A minibinder against a thioredoxin family protein

A tryptophan sits on a loop just ahead of the paired cysteines of the target, a thioredoxin family protein from Betaproteobacteria, and offers its broad ring to an 88-residue helical minibinder. All the structures and binding outcomes that follow come from a model, and none is measured.

Target: MTINKIAQGLHRLLLASLLVLGLAQAALAEPARAYTDAAFKAAMAEGKAVLVEVHADWCPACKKQAPLLDALSQEAPYTTIVRFRVDFDQPGTALKTLKVNSQASLLLFKGNKEIARSAFDLDPRSIRTMLAKAG

Starting binder: VDLELLRELKKEYGPDSENTLIIFESFELAPRHRLPRAKRRARARREEAEEGGEEEEEEAAADEAEEREVERIVREEIRQIRKVKKSQ

Predicted complex (target, then binder):
């Protein structure tokens, strides 16, 4: 094998490695999706942990909670939790389906069941402790 | 009702903390962004009121009075928290 063929093989290996690394890093946490019963059920059926956040834009507690959820969702192992947001002002059937009566509620599901919920949790340590139950 | 939740959260975060203020402010704003409880009860009463509407109307009025009392308590707590924080 000539020196040029060894260098070409090494170059192709380096390029392939960079592509794999780039693709792996693109698997970061996704933002919260709008809640629908169908999307919620589909995520549960895939066996994923699911976090539902009940949000109102006018609510000071929700405004504080949202960036905490965004930051925590970027932490491993929480990047795989599927997030839904219920619009508290236009919730459709979500509040009845989830049996929730207040904004700033967080509901955590895994194994086709609810495993935790809270209302007005504004402490990142408390929220992290709840998310850890999915792991 | 939510007053017990507010009391527990106030105890958890501290009576004059920023988080306690934020939570109480969020409760104060909630009635302005939802249908009044009396209107929700009246609509439900019309849907099922073929009979016995007098007792349902008294219950709706009592619920509205309770809601106003909760709002008064929340506003007073906010005023007290802000007074303490202003003096710091």
């Amino acid at each position: 094998m000539t020196i040029n063929k060894i260098a070409q093989g090494l170059h192709r290996l380096l390029l392939a490695s960079l592509l794999v690394l780039g693709l792996a890093q693109a698997a970061l946490a996704e933002p919260a999706r709008a809640y629908t019963d169908a999307a919620f059920k589909a995520a549960m059926a895939e066996g994923k942990a699911v976090l539902v956040e009940v949000h109102a834009d006018w609510c000071p507690a929700c405004k504080k909670q949202a960036p905490l959820l965004d930051a925590l969702s970027q932490e491993a192992p929480y990047t795989t939790i599927v997030r839904f947001r219920v619009d508290f002002d236009q919730p459709g059937t979500a509040l009845k389906t989830l049996k929730v009566n207040s904004q700033a509620s967080l509901l955590l599901f895994k194994g086709n069941k609810e495993i935790a919920r809270s209302a007005f949790d504004l402490d990142p340590r408390s929220i992290r402790t709840m998310l850890a139950k999915a792991g | 009702v939510d007053l017990e939740l507010l009391r527990e959260l106030k105890k958890e975060y501290g009576p004059d903390s920023e988080n306690t203020l934020i939570i109480f402010e969020s409760f104060e704003l909630a009635p302005r962004h939802r249908l009044p409880r009396a209107k929700r009860r009246a609509r439900a009463r019309r849907e099922e009121a073929e009979e016995g509407g007098e007792e349902e109307e008294e219950e709706a009025a009592a619920d509205e009075a309770e809601e106003r009392e909760v709002e008064r308590i929340v506003r007073e707590e906010i005023r007290q928290i802000r007074k303490v924080k202003k003096s710091q």

The tryptophan is target W58, and L29, A30 and H33 of the binder's second helix gather around it. On the same helix, I22, I23 and F27 cover a nonpolar surface formed by target P60, A61, F120 and L122, while R34 meets target F88. Binder N19 hydrogen-bonds to target K64, and binder S26 to the backbone of target A61. From the first helix, L9 rests against target F120 and Y13 hydrogen-bonds to the backbone of target L122.

Each variant makes one or more swaps in the parent, meaning the best binder so far.

(1) A30I, in the second helix, is predicted to bind far more weakly than the parent. The alanine lies against target W58, whereas the variant cannot be placed reliably on the target. A branched side chain probably needs more room than the ring leaves.

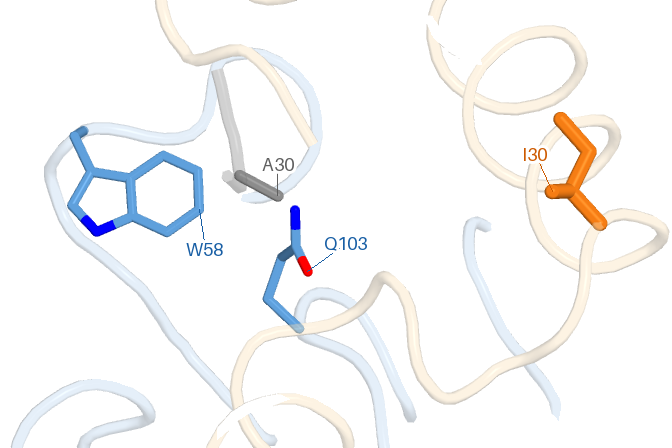
Binder swap A30I laid onto the parent's pose near target W58 and Q103, with the old side chain gray, the new one orange and target residues blue. The close-ups each come from a single predicted structure, whose polar contacts are dashed; only those that persist from model to model count as bonds in the text.

(2) With S26W, F27M and L29V together, predicted affinity is much lower. In the parent these second-helix residues reach target A61, Q103, F120, W58 and P60; the variant has no dependable pose. Tryptophan lacks the serine hydroxyl and may crowd the site, but the other two swaps could also contribute.

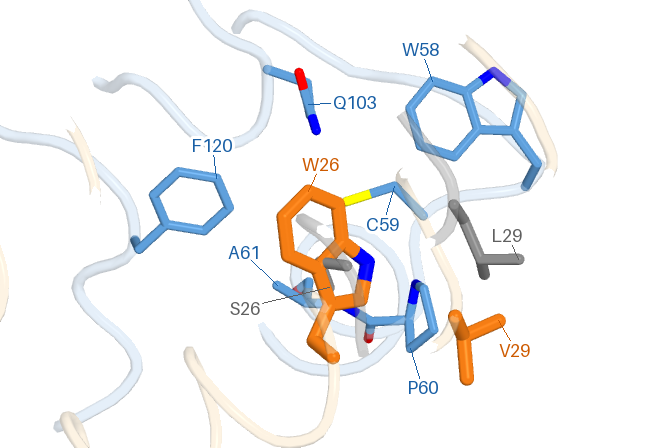
Binder swaps S26W and L29V beside target W58, P60, A61 and F120.

(3) The combination S26N, A30V and R34Y ranks far worse. The original residues engage target A61, Q103, W58 and F88, and the model finds no convincing placement for their replacements. Added bulk at binder positions 26 and 30 is a plausible cause, though no swap is isolated.

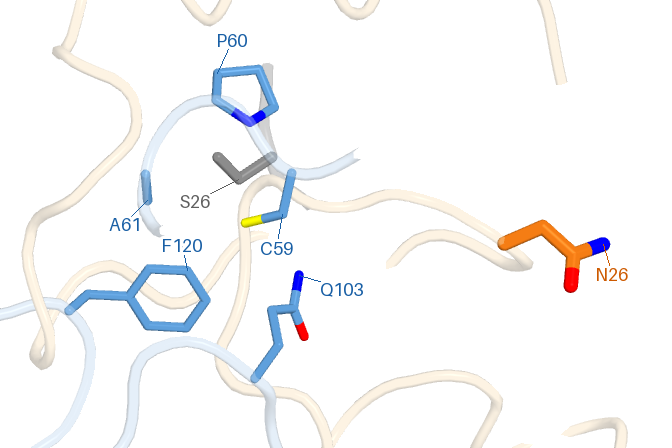
Binder swap S26N laid onto the parent's pose near target P60, A61 and Q103.

(4) K86N, near the end of the third helix, is predicted to be neutral. Neither side chain keeps hold of the target, so this positive charge appears dispensable. The parent is retained.

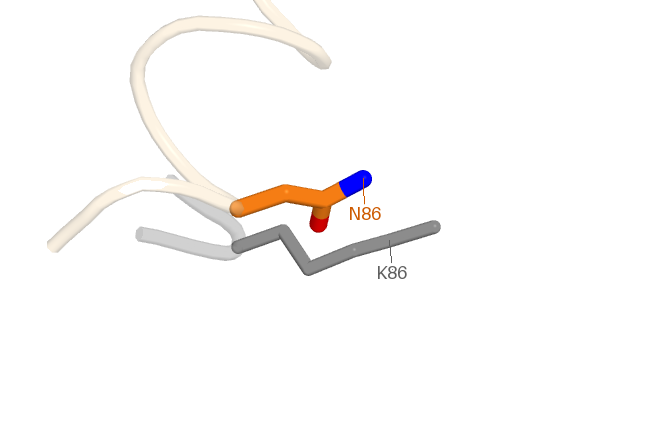
Binder swap K86N, with no target residue close enough to draw.

(5) L29K and R32E in the second helix, with R75E in the third, are computed to be unfavorable. Binder K29 still lies against target W58 and P60, as leucine does, while positions 32 and 75 stay off the target. Lysine may cover the rings less well, or the two charge reversals may carry a cost.

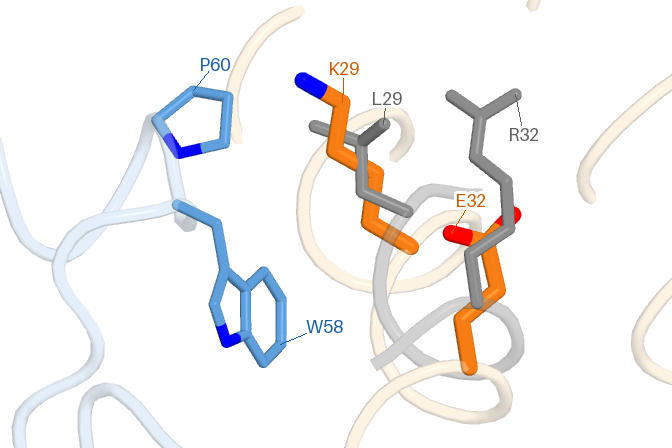
Binder swaps L29K and R32E with target W58 and P60.

(6) L29Q alone is predicted to bind more weakly. Leucine spans target W58 and P60, but glutamine keeps only the tryptophan contact. Its polar amide seems a poorer match for this pair of rings, and the starting design remains the parent.

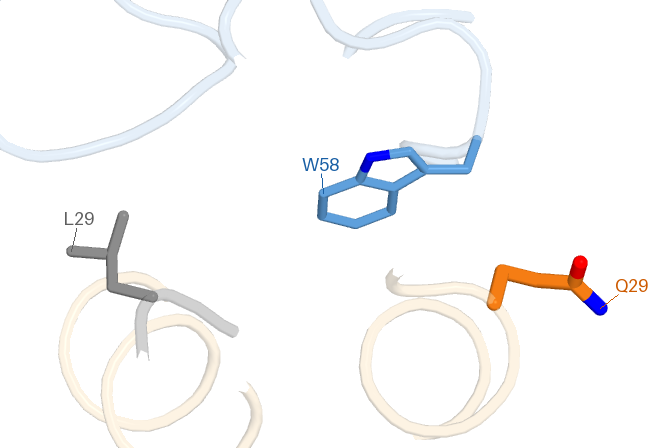
Binder swap L29Q beside target W58, with the parent laid onto the new pose.

(7) With E67V, in the third helix, predicted affinity is higher, and this variant becomes the parent. Neither glutamate nor valine engages the target. Elsewhere, binder V1 gains contact with target S102 and F120, and binder L6 with target F120. The effect is presumably indirect, perhaps through how the helices settle together.

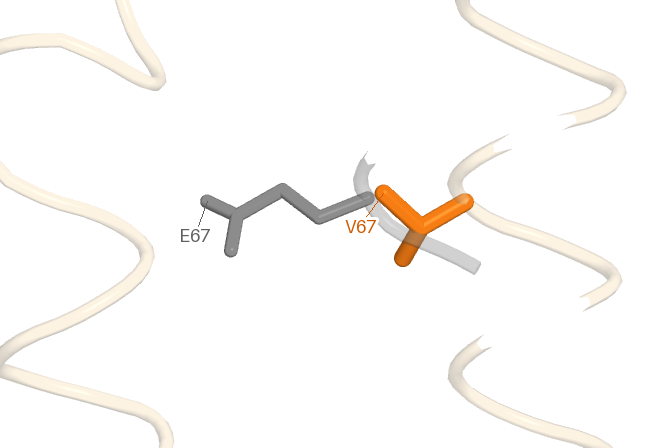
Binder swap E67V, with no target residue in drawing range.

(8) L29K, now on its own, ranks worse than the new parent. Lysine keeps leucine's contacts with target W58 and P60, but its surroundings change. Binder P31 meets the tryptophan as H33 leaves it, and binder V1 and L6 lose target F120. These losses may explain the cost.

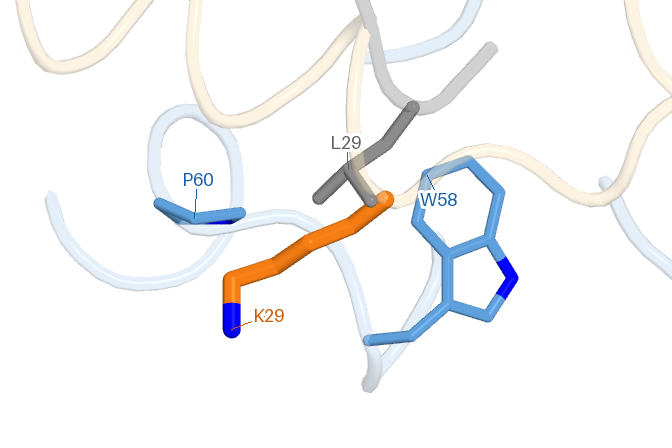
Binder swap L29K beside target W58 and P60.

(9) The third-helix swaps E71K, E77N and V84I are predicted to be deleterious. All three positions are off the target in the parent, and K71 remains so. Binder N77 now touches target D121 and hydrogen-bonds to target S126, while binder I84 meets target R125, S126 and T129. The pose shifts, adding contacts that include a salt bridge from binder E18 to target K64, but releasing binder V1 and L6. The added contacts apparently do not repay the rearrangement.

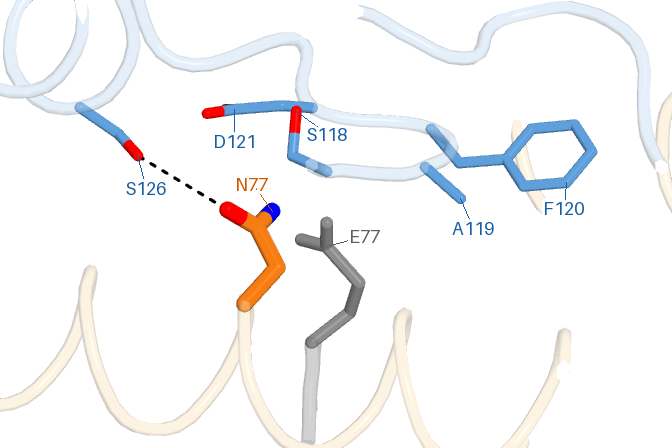
Binder swap E77N near target F120, D121 and S126, with the parent laid onto the new pose.

(10) D16G in a loop, with P36I and A44E in the second helix, is predicted to bind more tightly, and all three swaps are carried forward. None of these positions holds a target contact before or after. Binder E25 now meets target P60 and binder R37 forms a salt bridge with target D89, while binder V1 and L6 disengage. Removing a proline may regularize the helix, and glycine may ease the turn before it, but no single swap can be credited.

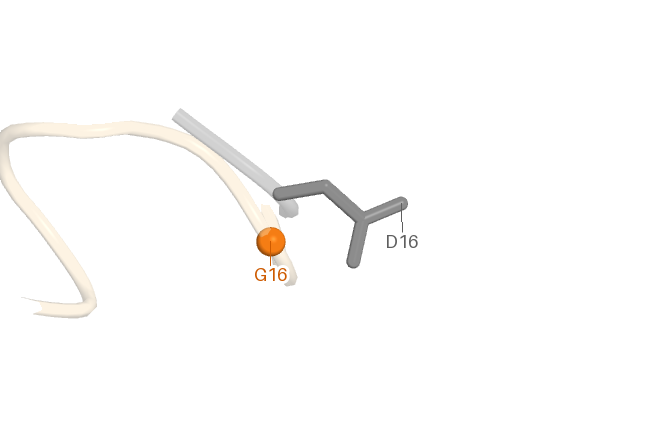
Binder swap D16G, with no target residue near enough to show.

(11) On this parent, L29K leaves predicted affinity about unchanged and is not kept. Like leucine, lysine lies against target W58 and P60, presumably through its hydrocarbon stem. Its cost therefore seems to depend on the rest of the binder, in a way these contacts do not explain.

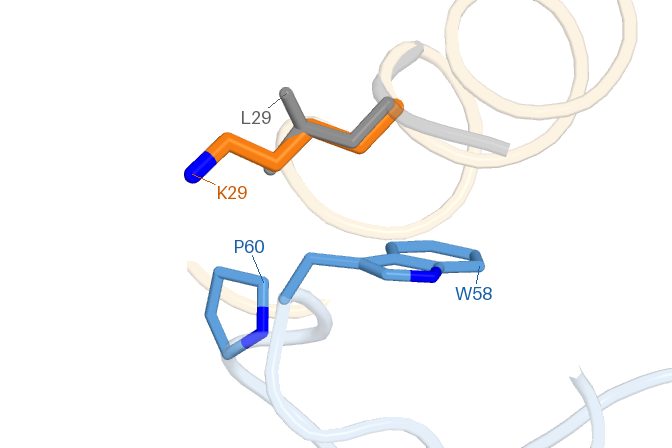
Binder swap L29K with target W58 and P60.

(12) E4D, P31V and V74N, one in each helix, rank about level with the parent, which stays. Old and new side chains alike make no lasting target contact. Hydrogen bonds appear from binder Y13 to the backbone of target F120 and from binder H33 to target W58, without a net predicted gain.

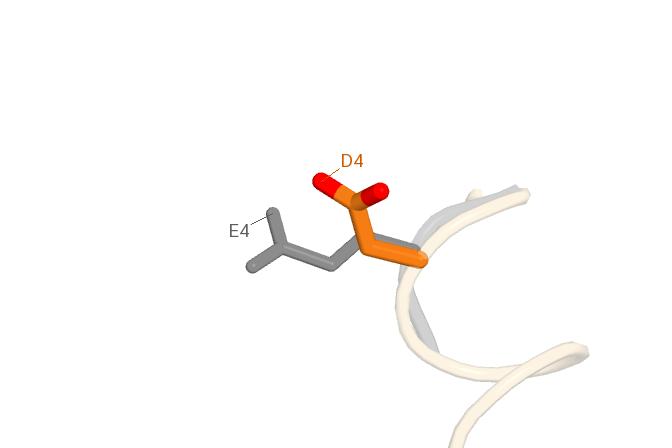
Binder swap E4D, with no target residue close enough to draw.

(13) K11R, in the first helix, is computed to be neutral and is not adopted. The swap conserves charge at a position where neither residue engages the target.

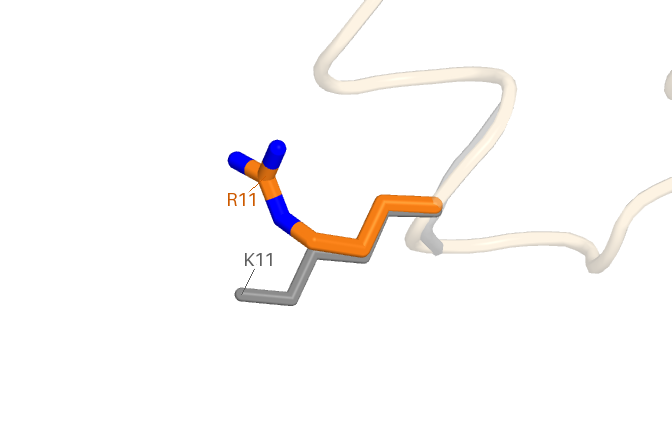
Binder swap K11R, with no target residue in drawing range.

(14) Y13R, S26D and A30I together are predicted to be strongly deleterious. The binder takes a different pose. Its R13 touches target S102 and F120 and hydrogen-bonds to target Q103, replacing the tyrosine's bond to target L122. Binder D26 loses the bond to target A61, and binder I30 has no hold on target W58. Burying a charge at position 26 is probably costly, although A30I alone is already highly unfavorable in the first variant.

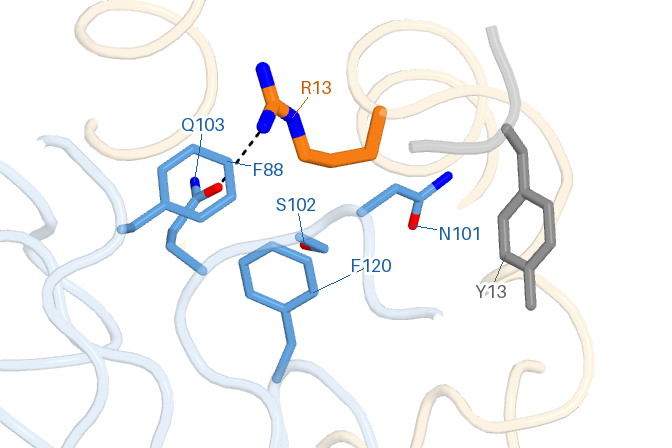
Binder swap Y13R near target S102, Q103 and F120, with the parent laid onto the new pose.

(15) For E18N, E25K and F27H, all in the second helix, predicted affinity is far lower. In the parent, E18 grazes target K64, E25 meets target P60 and F27 lies against target F120; the variant's placement is uncertain. A more polar ring at position 27 could be responsible, as could the loss of negative charge near the target lysine.

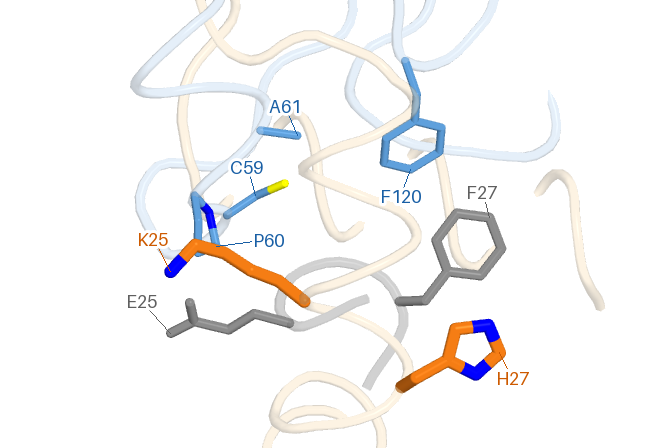
Binder swaps F27H and E25K laid onto the parent's pose near target P60, A61 and F120.

(16) E12Y, in the first helix, is predicted to bind about as tightly as the parent and is left behind. The glutamate has no lasting contact, and the tyrosine only brushes target D123, probably too lightly to matter.

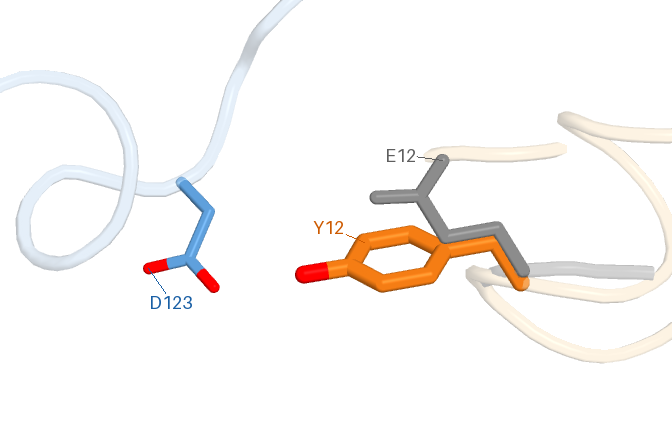
Binder swap E12Y beside target D123.

(17) E71K alone ranks about the same, so the parent stands. This third-helix position stays off the target. Binder H33 gains a hydrogen bond to target W58, and binder R34 meets target F88 and bonds to the backbone of target N101. Meanwhile, binder E25 and R37 lose target P60 and D89, respectively. The gains and losses may cancel.

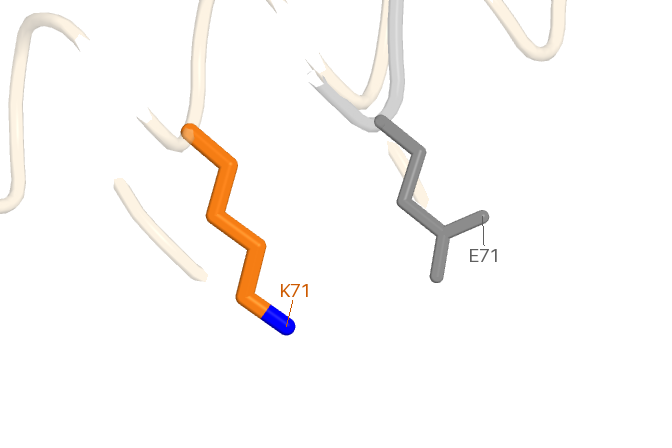
Binder swap E71K, with the parent laid onto the new pose and no target residue near enough to show.

The best design is variant 10, which carries D16G, P36I, A44E and E67V. It ranks far better than the starting binder, and its interface is predicted with confidence.

Final binder: VDLELLRELKKEYGPGSENTLIIFESFELAPRHRLIRAKRRARERREEAEEGGEEEEEEAAADEAEVREVERIVREEIRQIRKVKKSQ

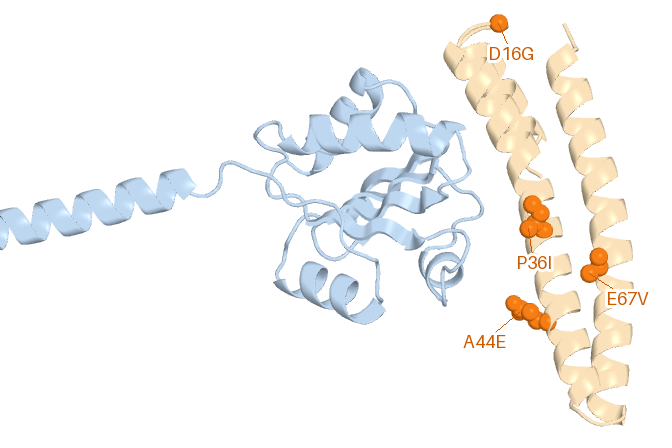
The final complex, with the target pale blue, the binder pale orange and the side chains that differ from the start as orange spheres.

The predictions favor a helix that lays nonpolar side chains across target W58, P60, F120 and L122. In the binder, this means aliphatic I22 and I23, aromatic F27 and support from L9, with small A30 and the ring of H33 beside the tryptophan. Leucine is the most dependable residue tried at position 29, with lysine matching it only in the final background. Binder Y13 and S26 offer hydroxyls to the target backbone, N19 offers an amide to target K64, and R37 pairs with target D89, although that salt bridge appears replaceable. Several of these preferences rest on modelled contacts alone, and S26 and F27 are changed only alongside other residues.

The predictions disfavor extra bulk at binder position 30, glutamine at 29, and combinations that replace S26 or F27. They favor keeping this binding face intact and adjusting the scaffold around it, since every retained swap lies at a position without a lasting target contact.